Mutating a nanobody against bacterial PolC-type DNA polymerase III

Target, bacterial DNA polymerase III of the PolC type: MAVYIVFDVETPNRSNDRMSAIGISAIKDNKIVANYFSFVDPETHFDYFNTKLTGIDADKVKGAPNFAELWKKIEPIMSKGILVAHNAVFDMNVLRACLRDYGISWKPTAKYLCTVRIGRRVLPDMKHNLNVMCDHYGIALDHHQADSDSHACAEILLRYIESGIDVREYVKEYKL

Starting nanobody and first reference, numbered sequentially along the chain: EVQLVESGGGLVQAGGSLRLSCVASGITIDDDPMAWYRQPPGNERDWVATIWDDVTFYADSVKGRFTVSRDNAKNTLYLQMNSLEPEDTATYYCWDASSSIWGQGTLVTVSS

A model of the two together, with the target as the first chain:
Amino acid sequence: MAVYIVFDVETPNRSNDRMSAIGISAIKDNKIVANYFSFVDPETHFDYFNTKLTGIDADKVKGAPNFAELWKKIEPIMSKGILVAHNAVFDMNVLRACLRDYGISWKPTAKYLCTVRIGRRVLPDMKHNLNVMCDHYGIALDHHQADSDSHACAEILLRYIESGIDVREYVKEYKL
Amino acid sequence: EVQLVESGGGLVQAGGSLRLSCVASGITIDDDPMAWYRQPPGNERDWVATIWDDVTFYADSVKGRFTVSRDNAKNTLYLQMNSLEPEDTATYYCWDASSSIWGQGTLVTVSS
Repeated sequence: MAVYIVFDVETPNRSNDRMSAIGISAIKDNKIVANYFSFVDPETHFDYFNTKLTGIDADKVKGAPNFAELWKKIEPIMSKGILVAHNAVFDMNVLRACLRDYGISWKPTAKYLCTVRIGRRVLPDMKHNLNVMCDHYGIALDHHQADSDSHACAEILLRYIESGIDVREYVKEYKL
Repeated sequence: EVQLVESGGGLVQAGGSLRLSCVASGITIDDDPMAWYRQPPGNERDWVATIWDDVTFYADSVKGRFTVSRDNAKNTLYLQMNSLEPEDTATYYCWDASSSIWGQGTLVTVSS
């Protein structure tokens, strides 16, 4: 069966080119087999709006790895399967910017899925923001920036699969 | 016959440490995910930790206190549990993702 690597990033400012946290939920054999969370030192400024939205400020990331340090730890899991995010182009853009800013060579393209894009095609008569999708499927959401959003996104993907949707048909390539 | 056998549970005082072992037979432990779960008395089974290749993952409630590892030569998964608290009291189960096999569990009781 396919491996899905569901992730969610938080950003310190509106440039959307660095991350202040990452959550990862890995799916193998239609089961969530692992969850991961880390704060990330974005090595750049924090906007008030982003801090208010995410609850993450410069003090919370003190002692956290920067992206280059973190990547050494998470690259093995990020390479195991198809990447997945809720509104995925946002998270993929942030990931690509971090890889480029820190001079990291990974791979030329990555396969990815967007749980919003699938939802718009298979549930066209509703909104697809994370809260609404979780309410629709009865998924508990402890909505804070850490690990809860990647786990919720993983649960949404599993609900698509359980309902008979062939999510593999929605895979796209992203140029890194 | 595929089996996972946990051992190392017991009674320990709060603040203490235990190391759990899970010996696999009938399969070779490989790079696929293996995990520890726990079931507190009267509750559902909760995920504790996963190892996949050399990458480790932990539930927030145990992060910094527990360490999962495996020794492929001994076909054994380990859970080192430090700074134990009464809330860690549970039956601990080993799980292999590729076979979907559970062990029979080992009881850990943490007294105050």

Every structure and binding effect described here is predicted by computation, not measured.

1. Q: What does Val55→Ala + Ser98→Asp + Ser100→Asp do in the binder's CDR2 and CDR3 loops?
A: It is predicted to impair binding. In the reference, binder Val55 rests against target Pro76, binder Ser100 hydrogen-bonds to target Lys31, and binder Ser98 has no consistent partner. The variant cannot be placed reliably on the target. Alanine may be too short to cover the proline, but the three mutations cannot be judged separately here.

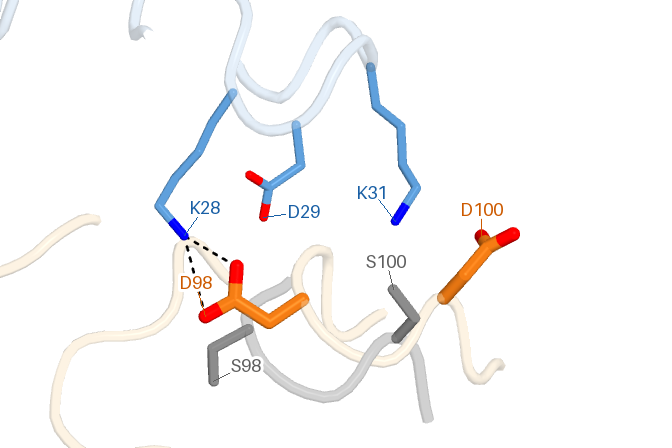
Ser98→Asp and Ser100→Asp, with old side chains in gray, new ones in orange, and target Lys28, Asp29 and Lys31 in blue. Only one of the repeated predictions is pictured each time, with dashes for its possible hydrogen bonds; a bond that most other predictions lack is treated as absent in the text.

2. Q: How does Thr50→Arg + Phe57→Tyr fare in CDR2?
A: Predicted binding is far weaker. Binder Thr50 originally hydrogen-bonds to the backbone of target Val33 and touches Ala34, while binder Phe57 lies against target Ala34, Asn35, Tyr36 and Ile77. No dependable complex emerges for the variant. A long, charged arginine may fit poorly so close to the target strand, and tyrosine's added hydroxyl may lack room or a partner.

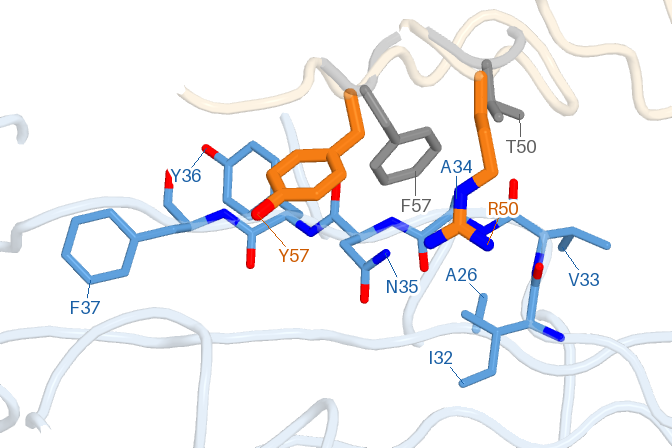
Thr50→Arg and Phe57→Tyr laid onto the reference pose, beside target residues including Val33, Ala34, Asn35 and Tyr36.

3. Q: What follows from Trp95→Phe alone, in CDR3?
A: The variant scores far below the reference. Binder Trp95 sits against target Lys31 and Val33, and with phenylalanine the binding arrangement becomes uncertain. Both side chains are aromatic, which suggests that the size or shape of tryptophan's double ring matters here.

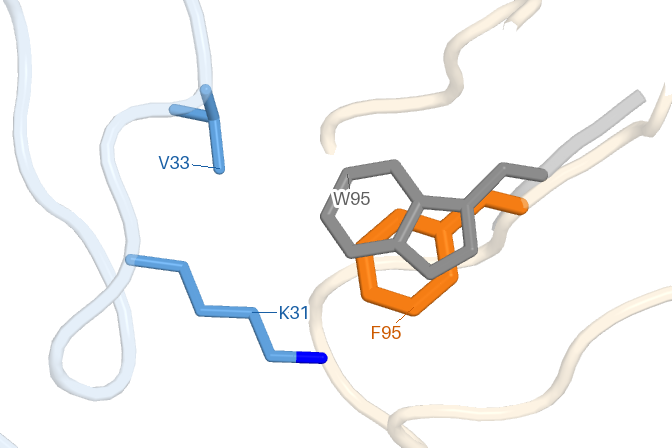
Trp95→Phe beside target Lys31 and Val33.

4. Q: What is the effect of Pro33→Ile + Trp52→Asp + Val55→Phe, across CDR1 and CDR2?
A: The modelled interface deteriorates sharply. In the reference, binder Trp52 nestles among target Val3, Ala26, Lys28 and Val33 on the strands and Ile77 and Lys80 on a helix. Binder Pro33 meets target Lys28 and Val33, and binder Val55 meets target Pro76. The variant finds no convincing position. Putting a small, charged aspartate into a largely nonpolar hollow is a likely cause, though the other mutations may contribute.

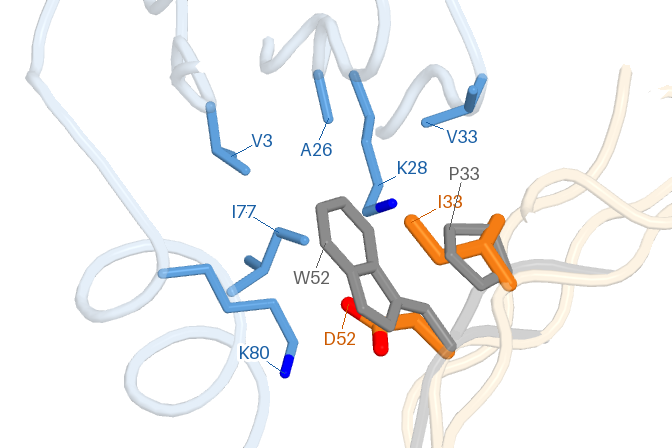
Trp52→Asp and Pro33→Ile laid onto the reference pose, with target Val3, Ala26, Lys28, Val33, Ile77 and Lys80.

5. Q: How does Asp32→Gln in CDR1 compare with the reference?
A: Predicted binding is weaker. Binder Asp32 forms a salt bridge with target Lys28, which neutral glutamine cannot reproduce. The new contacts are too uncertain to read, but the result suggests that this lysine favors a negative charge nearby.

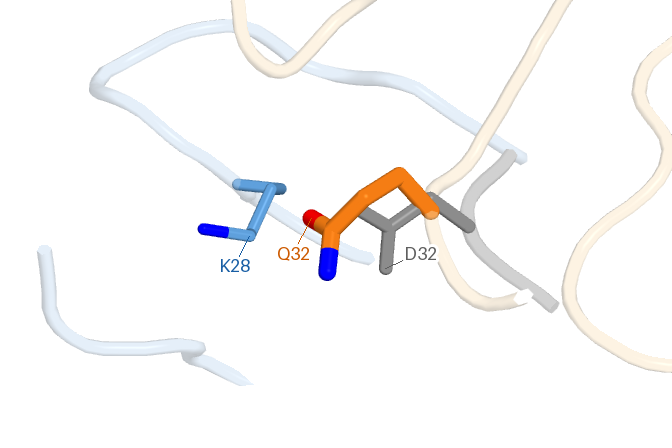
Asp32→Gln beside target Lys28.

6. Q: What happens with Trp95→Met in CDR3?
A: It is predicted to impair binding severely. The binder loses the ring that covers target Lys31 and Val33, and no longer docks reliably. Methionine is hydrophobic, but narrow and flexible. Together with trial 3, this points to a need for a broad, rigid surface at this position.

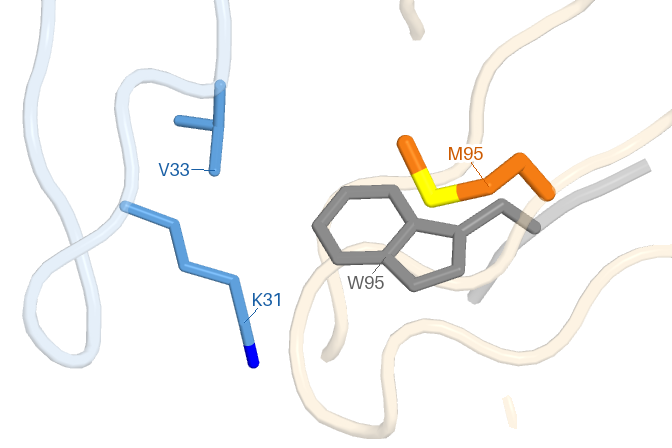
Trp95→Met beside target Lys31 and Val33.

7. Q: What does Phe57→Leu + Ser98→Asp + Ser100→Asp do in CDR2 and CDR3?
A: Predicted binding is far stronger, and this variant becomes the reference. Binder Leu57 keeps phenylalanine's contacts with target Tyr36 and Ile77 but gives up Ala34 and Asn35. Binder Asp98 gains a salt bridge to target Lys28, despite lying near the like-charged target Asp29. Binder Asp100 leans on target Lys31 where serine made a hydrogen bond. In the binder framework, Trp47 now reaches target Tyr36, and binder Asp60 is no longer near target Asp147. Both new aspartates also appear in trial 1, so the different outcome implicates keeping Val55, introducing Leu57, or both.

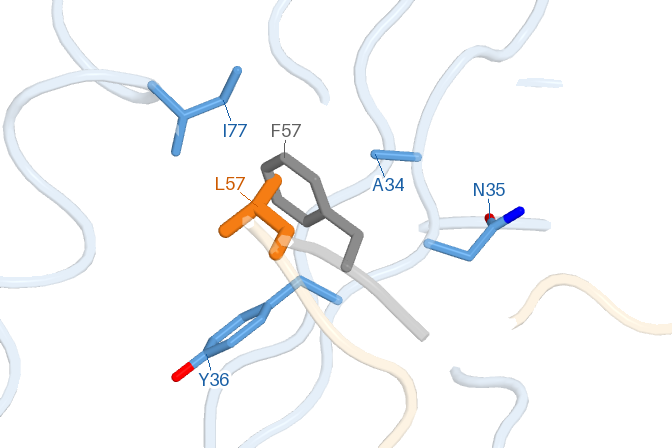
Phe57→Leu among target Ala34, Asn35, Tyr36 and Ile77.

8. Q: How does Trp52→Glu + Asp100→Glu fare in the same two loops?
A: The pair scores far below the reference. Binder Trp52 had contacted target Val3, Lys28, Val33, Ile77 and Lys80, whereas binder Asp100 had met only target Lys31. The variant yields no trustworthy complex. As in trial 4, an acid replacing the large nonpolar ring is the likelier cause, although neither trial isolates it.

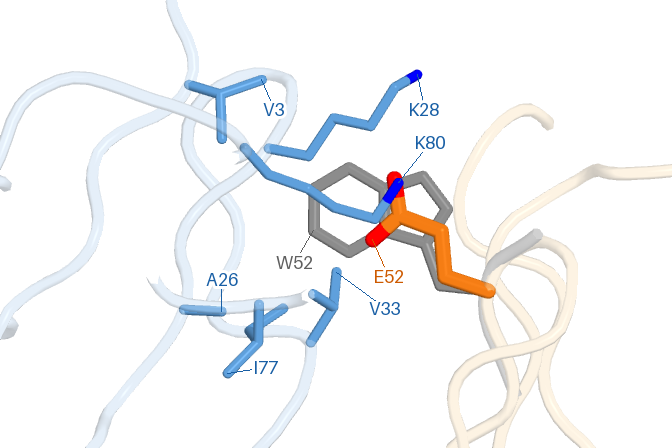
Trp52→Glu laid onto the reference pose, with target Val3, Ala26, Lys28, Val33, Ile77 and Lys80.

9. Q: What comes of Thr50→Asn + Leu57→Asn + Asp98→Ser, in CDR2 and CDR3?
A: The modelled interface deteriorates greatly. In the reference, binder Thr50 bonds to the backbone of target Val33, binder Leu57 covers target Tyr36 and Ile77, and binder Asp98 pairs with target Lys28. The variant's placement is unresolved. A polar amide facing the hydrophobic patch and the loss of the negative charge are both plausible costs.

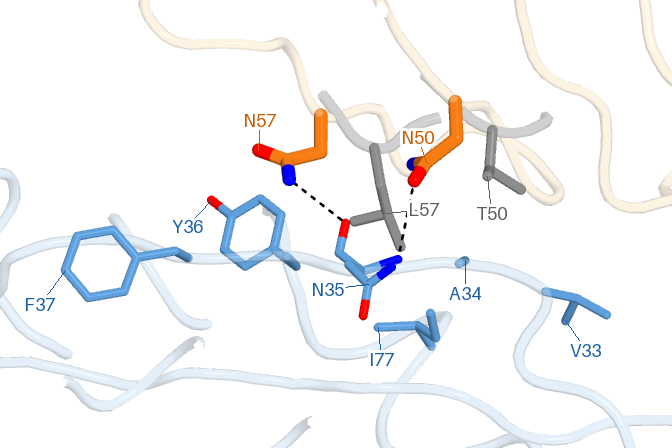
Leu57→Asn and Thr50→Asn with target Val33, Ala34, Asn35, Tyr36, Phe37 and Ile77.

10. Q: What is the effect of Asp30→Thr in CDR1?
A: It is predicted to improve binding and is carried forward. Neither aspartate nor threonine at this binder position makes a lasting contact with the target, so the contacts do not explain the gain.

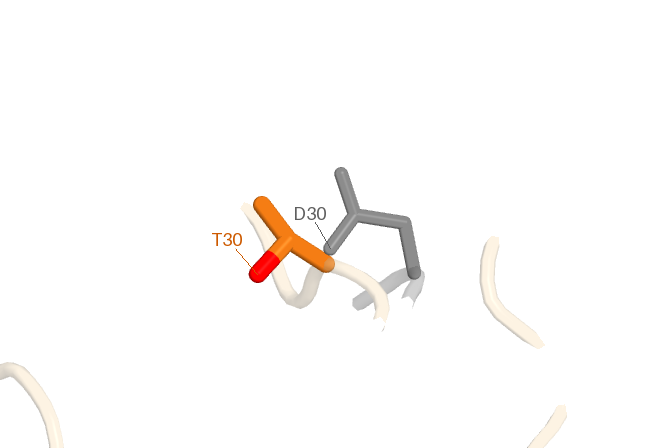
Asp30→Thr, with no target residue close enough to be drawn.

11. Q: What happens with Pro33→Val + Thr56→Ile, in CDR1 and CDR2?
A: The modelled interface improves, and both mutations join the reference. Binder Val33 touches target Lys28 and Val33, just as proline did, and binder position 56 has no regular partner before or after. Target Lys28 loses its salt bridge to binder Asp32, while the one to binder Asp98, first seen in trial 7, is re-established. The loops may settle differently, but neither mutation can be credited alone.

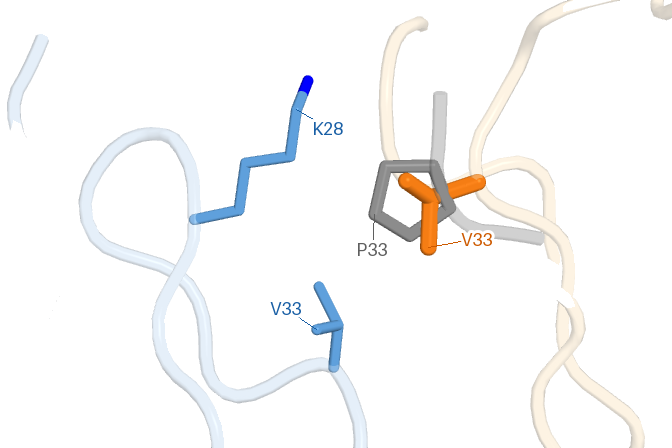
Binder Pro33→Val beside target Lys28 and Val33.

12. Q: How does Thr50→Trp + Leu57→Ile in CDR2 compare with the reference?
A: It scores far lower. Binder Trp50 retains the hydrogen bond to the backbone of target Val33, and binder Ile57 touches target Lys73 as well as Tyr36 and Ile77. That lysine also gains a hydrogen bond from binder Tyr58's backbone and a salt bridge with binder Asp60. However, binder Trp47 leaves target Ala34 and Asn35, and binder Val33 leaves target Lys28. The altered side chains may shift the binder on the strands, at a cost that the new contacts do not repay.

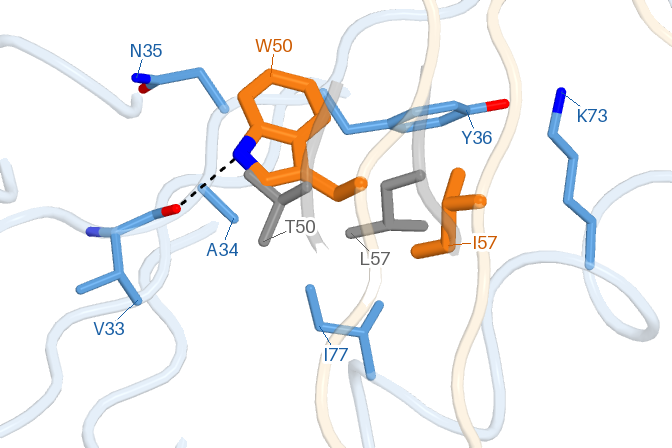
Thr50→Trp and Leu57→Ile with target Val33, Ala34, Asn35, Tyr36, Lys73 and Ile77.

13. Q: What does Asp98→Gly + Asp100→Thr do in CDR3?
A: Predicted binding is much weaker. Binder Gly98 offers nothing in place of the salt bridge to target Lys28. Binder Thr100 sits against target Lys31, which aspartate only grazed, but the backbone hydrogen bond from binder Ala97 to that lysine disappears. Removing two acids near two lysines probably reduces attraction, and glycine may also loosen the loop.

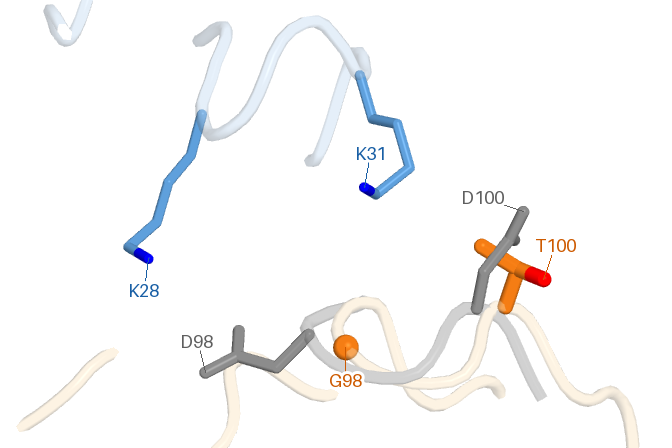
Asp98→Gly and Asp100→Thr beside target Lys28 and Lys31.

14. Q: What follows from Thr50→Asn + Asp98→Thr, in CDR2 and CDR3?
A: The pair is predicted to impair binding greatly. Binder Asn50 preserves threonine's contacts with target Val33 and Ala34, whereas binder Thr98 loses the salt bridge to target Lys28 and merely brushes Lys31. Among other shifts, binder Val33, Trp47 and Val55 part from target Lys28, Ala34 and Lys80, respectively. The missing charge is an explanation consistent with trials 9 and 13, though each includes other mutations.

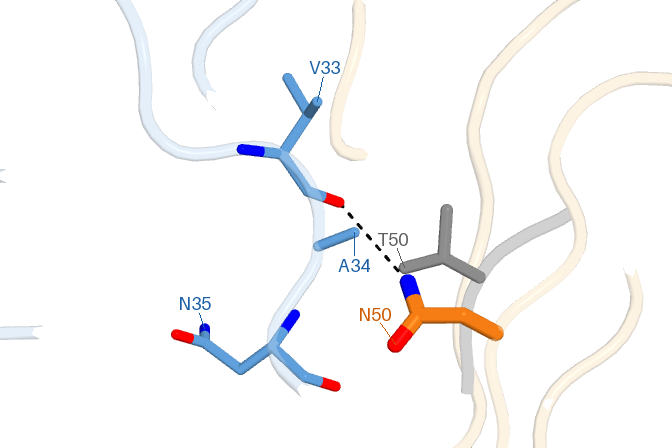
Thr50→Asn beside target Val33, Ala34 and Asn35.

15. Q: How does Leu57→Ile + Asp100→Thr fare in those loops?
A: The variant scores far below the reference. Binder Ile57 still meets target Tyr36 and Ile77, and binder Thr100 makes fuller contact with target Lys31. Elsewhere, binder Asp98 loses its salt bridge to target Lys28, binder Thr50 loses target Ala34, and binder Asp60 moves from target Phe37 to Tyr36 and Ser38. Both new side chains branch next to the backbone, which may nudge the binder enough to disturb distant contacts.

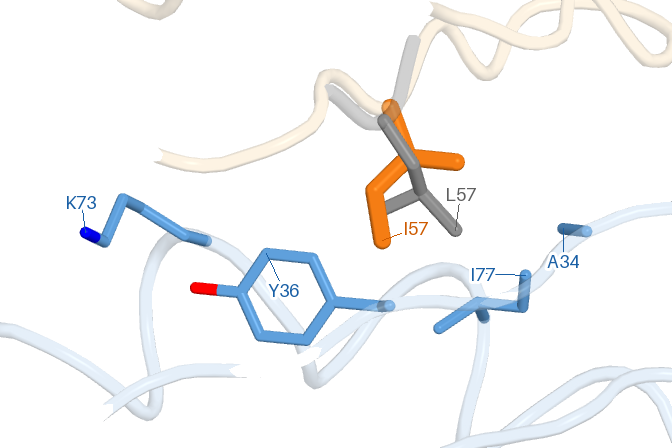
Leu57→Ile among target Ala34, Tyr36, Lys73 and Ile77.

16. Q: What is the effect of Asp53→Asn in CDR2?
A: Predicted binding is essentially unchanged, and the reference keeps Asp53. The salt bridge from this binder residue to target Lys80 gives way to a glancing contact. The bridge seems to add little, perhaps because water competes well for both charges.

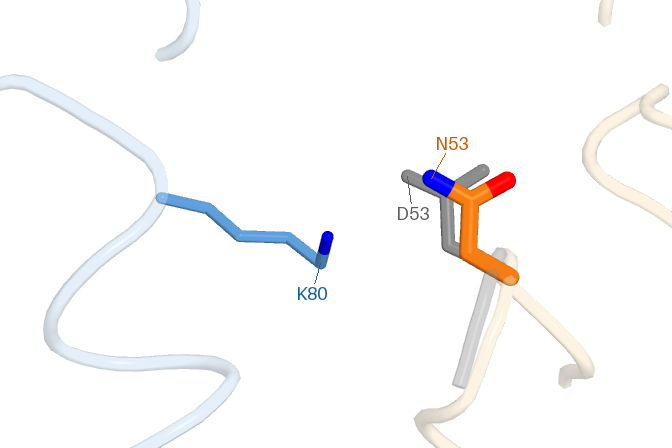
Asp53→Asn beside target Lys80.

17. Q: What comes of Val55→Thr + Leu57→Pro in CDR2?
A: The modelled interface deteriorates severely. Binder Thr55 keeps valine's contact with target Lys80 but loses Pro76. Binder Pro57 only skims target Ala34 and Ile77, where leucine covered Tyr36 and Ile77. Binder Trp52 also slips from target Ile77 toward Ala26. Proline may distort the binder backbone, and threonine's hydroxyl may suit the nonpolar helix surface poorly.

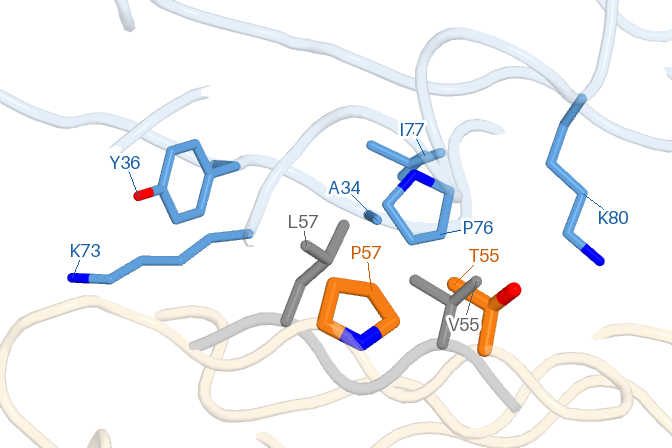
Val55→Thr and Leu57→Pro with target Ala34, Tyr36, Lys73, Pro76, Ile77 and Lys80.

The best design overall is the reference from trial 11, carrying Asp30→Thr + Pro33→Val + Thr56→Ile + Phe57→Leu + Ser98→Asp + Ser100→Asp. Its interface is modelled with confidence, and its predicted binding is far stronger than that of the starting nanobody.

Final sequence: EVQLVESGGGLVQAGGSLRLSCVASGITITDDVMAWYRQPPGNERDWVATIWDDVILYADSVKGRFTVSRDNAKNTLYLQMNSLEPEDTATYYCWDADSDIWGQGTLVTVSS

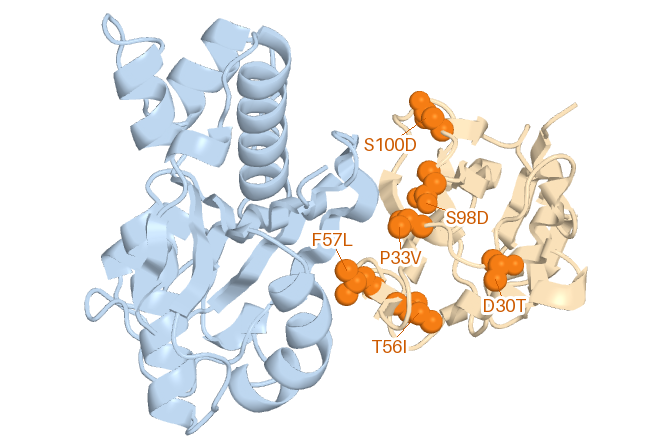
The whole final complex, with the target in pale blue, the binder in pale orange, and side chains that differ from the start as orange spheres.

What does this target want from a binder? The predictions favor broad nonpolar coverage of its strands and neighboring helix. Binder Trp52 fills the hollow around target Val3, Val33 and Ile77. Binder Trp95 covers target Lys31 and Val33, where neither phenylalanine nor methionine substitutes. Binder Val55 suits target Pro76, binder Leu57 suits target Tyr36 and Ile77, and framework Trp47 lies along target Ala34 to Tyr36.

Around this core, they favor a compact threonine at binder position 50, hydrogen-bonded to the backbone of target Val33, and an acidic partner for target Lys28, supplied in the final design by binder Asp98. The charge at binder position 53 appears optional. Binder Thr30 and the Val33 and Ile56 pair are also favored, for reasons the contacts leave unclear.

The predictions argue against shrinking binder Trp95. On the evidence of combined mutations, they also disfavor acids at binder position 52, bulky residues at 50, polar residues, isoleucine or proline at 57, and removing the charge of Asp98. Added contacts are not expected to help if they come at the expense of this core.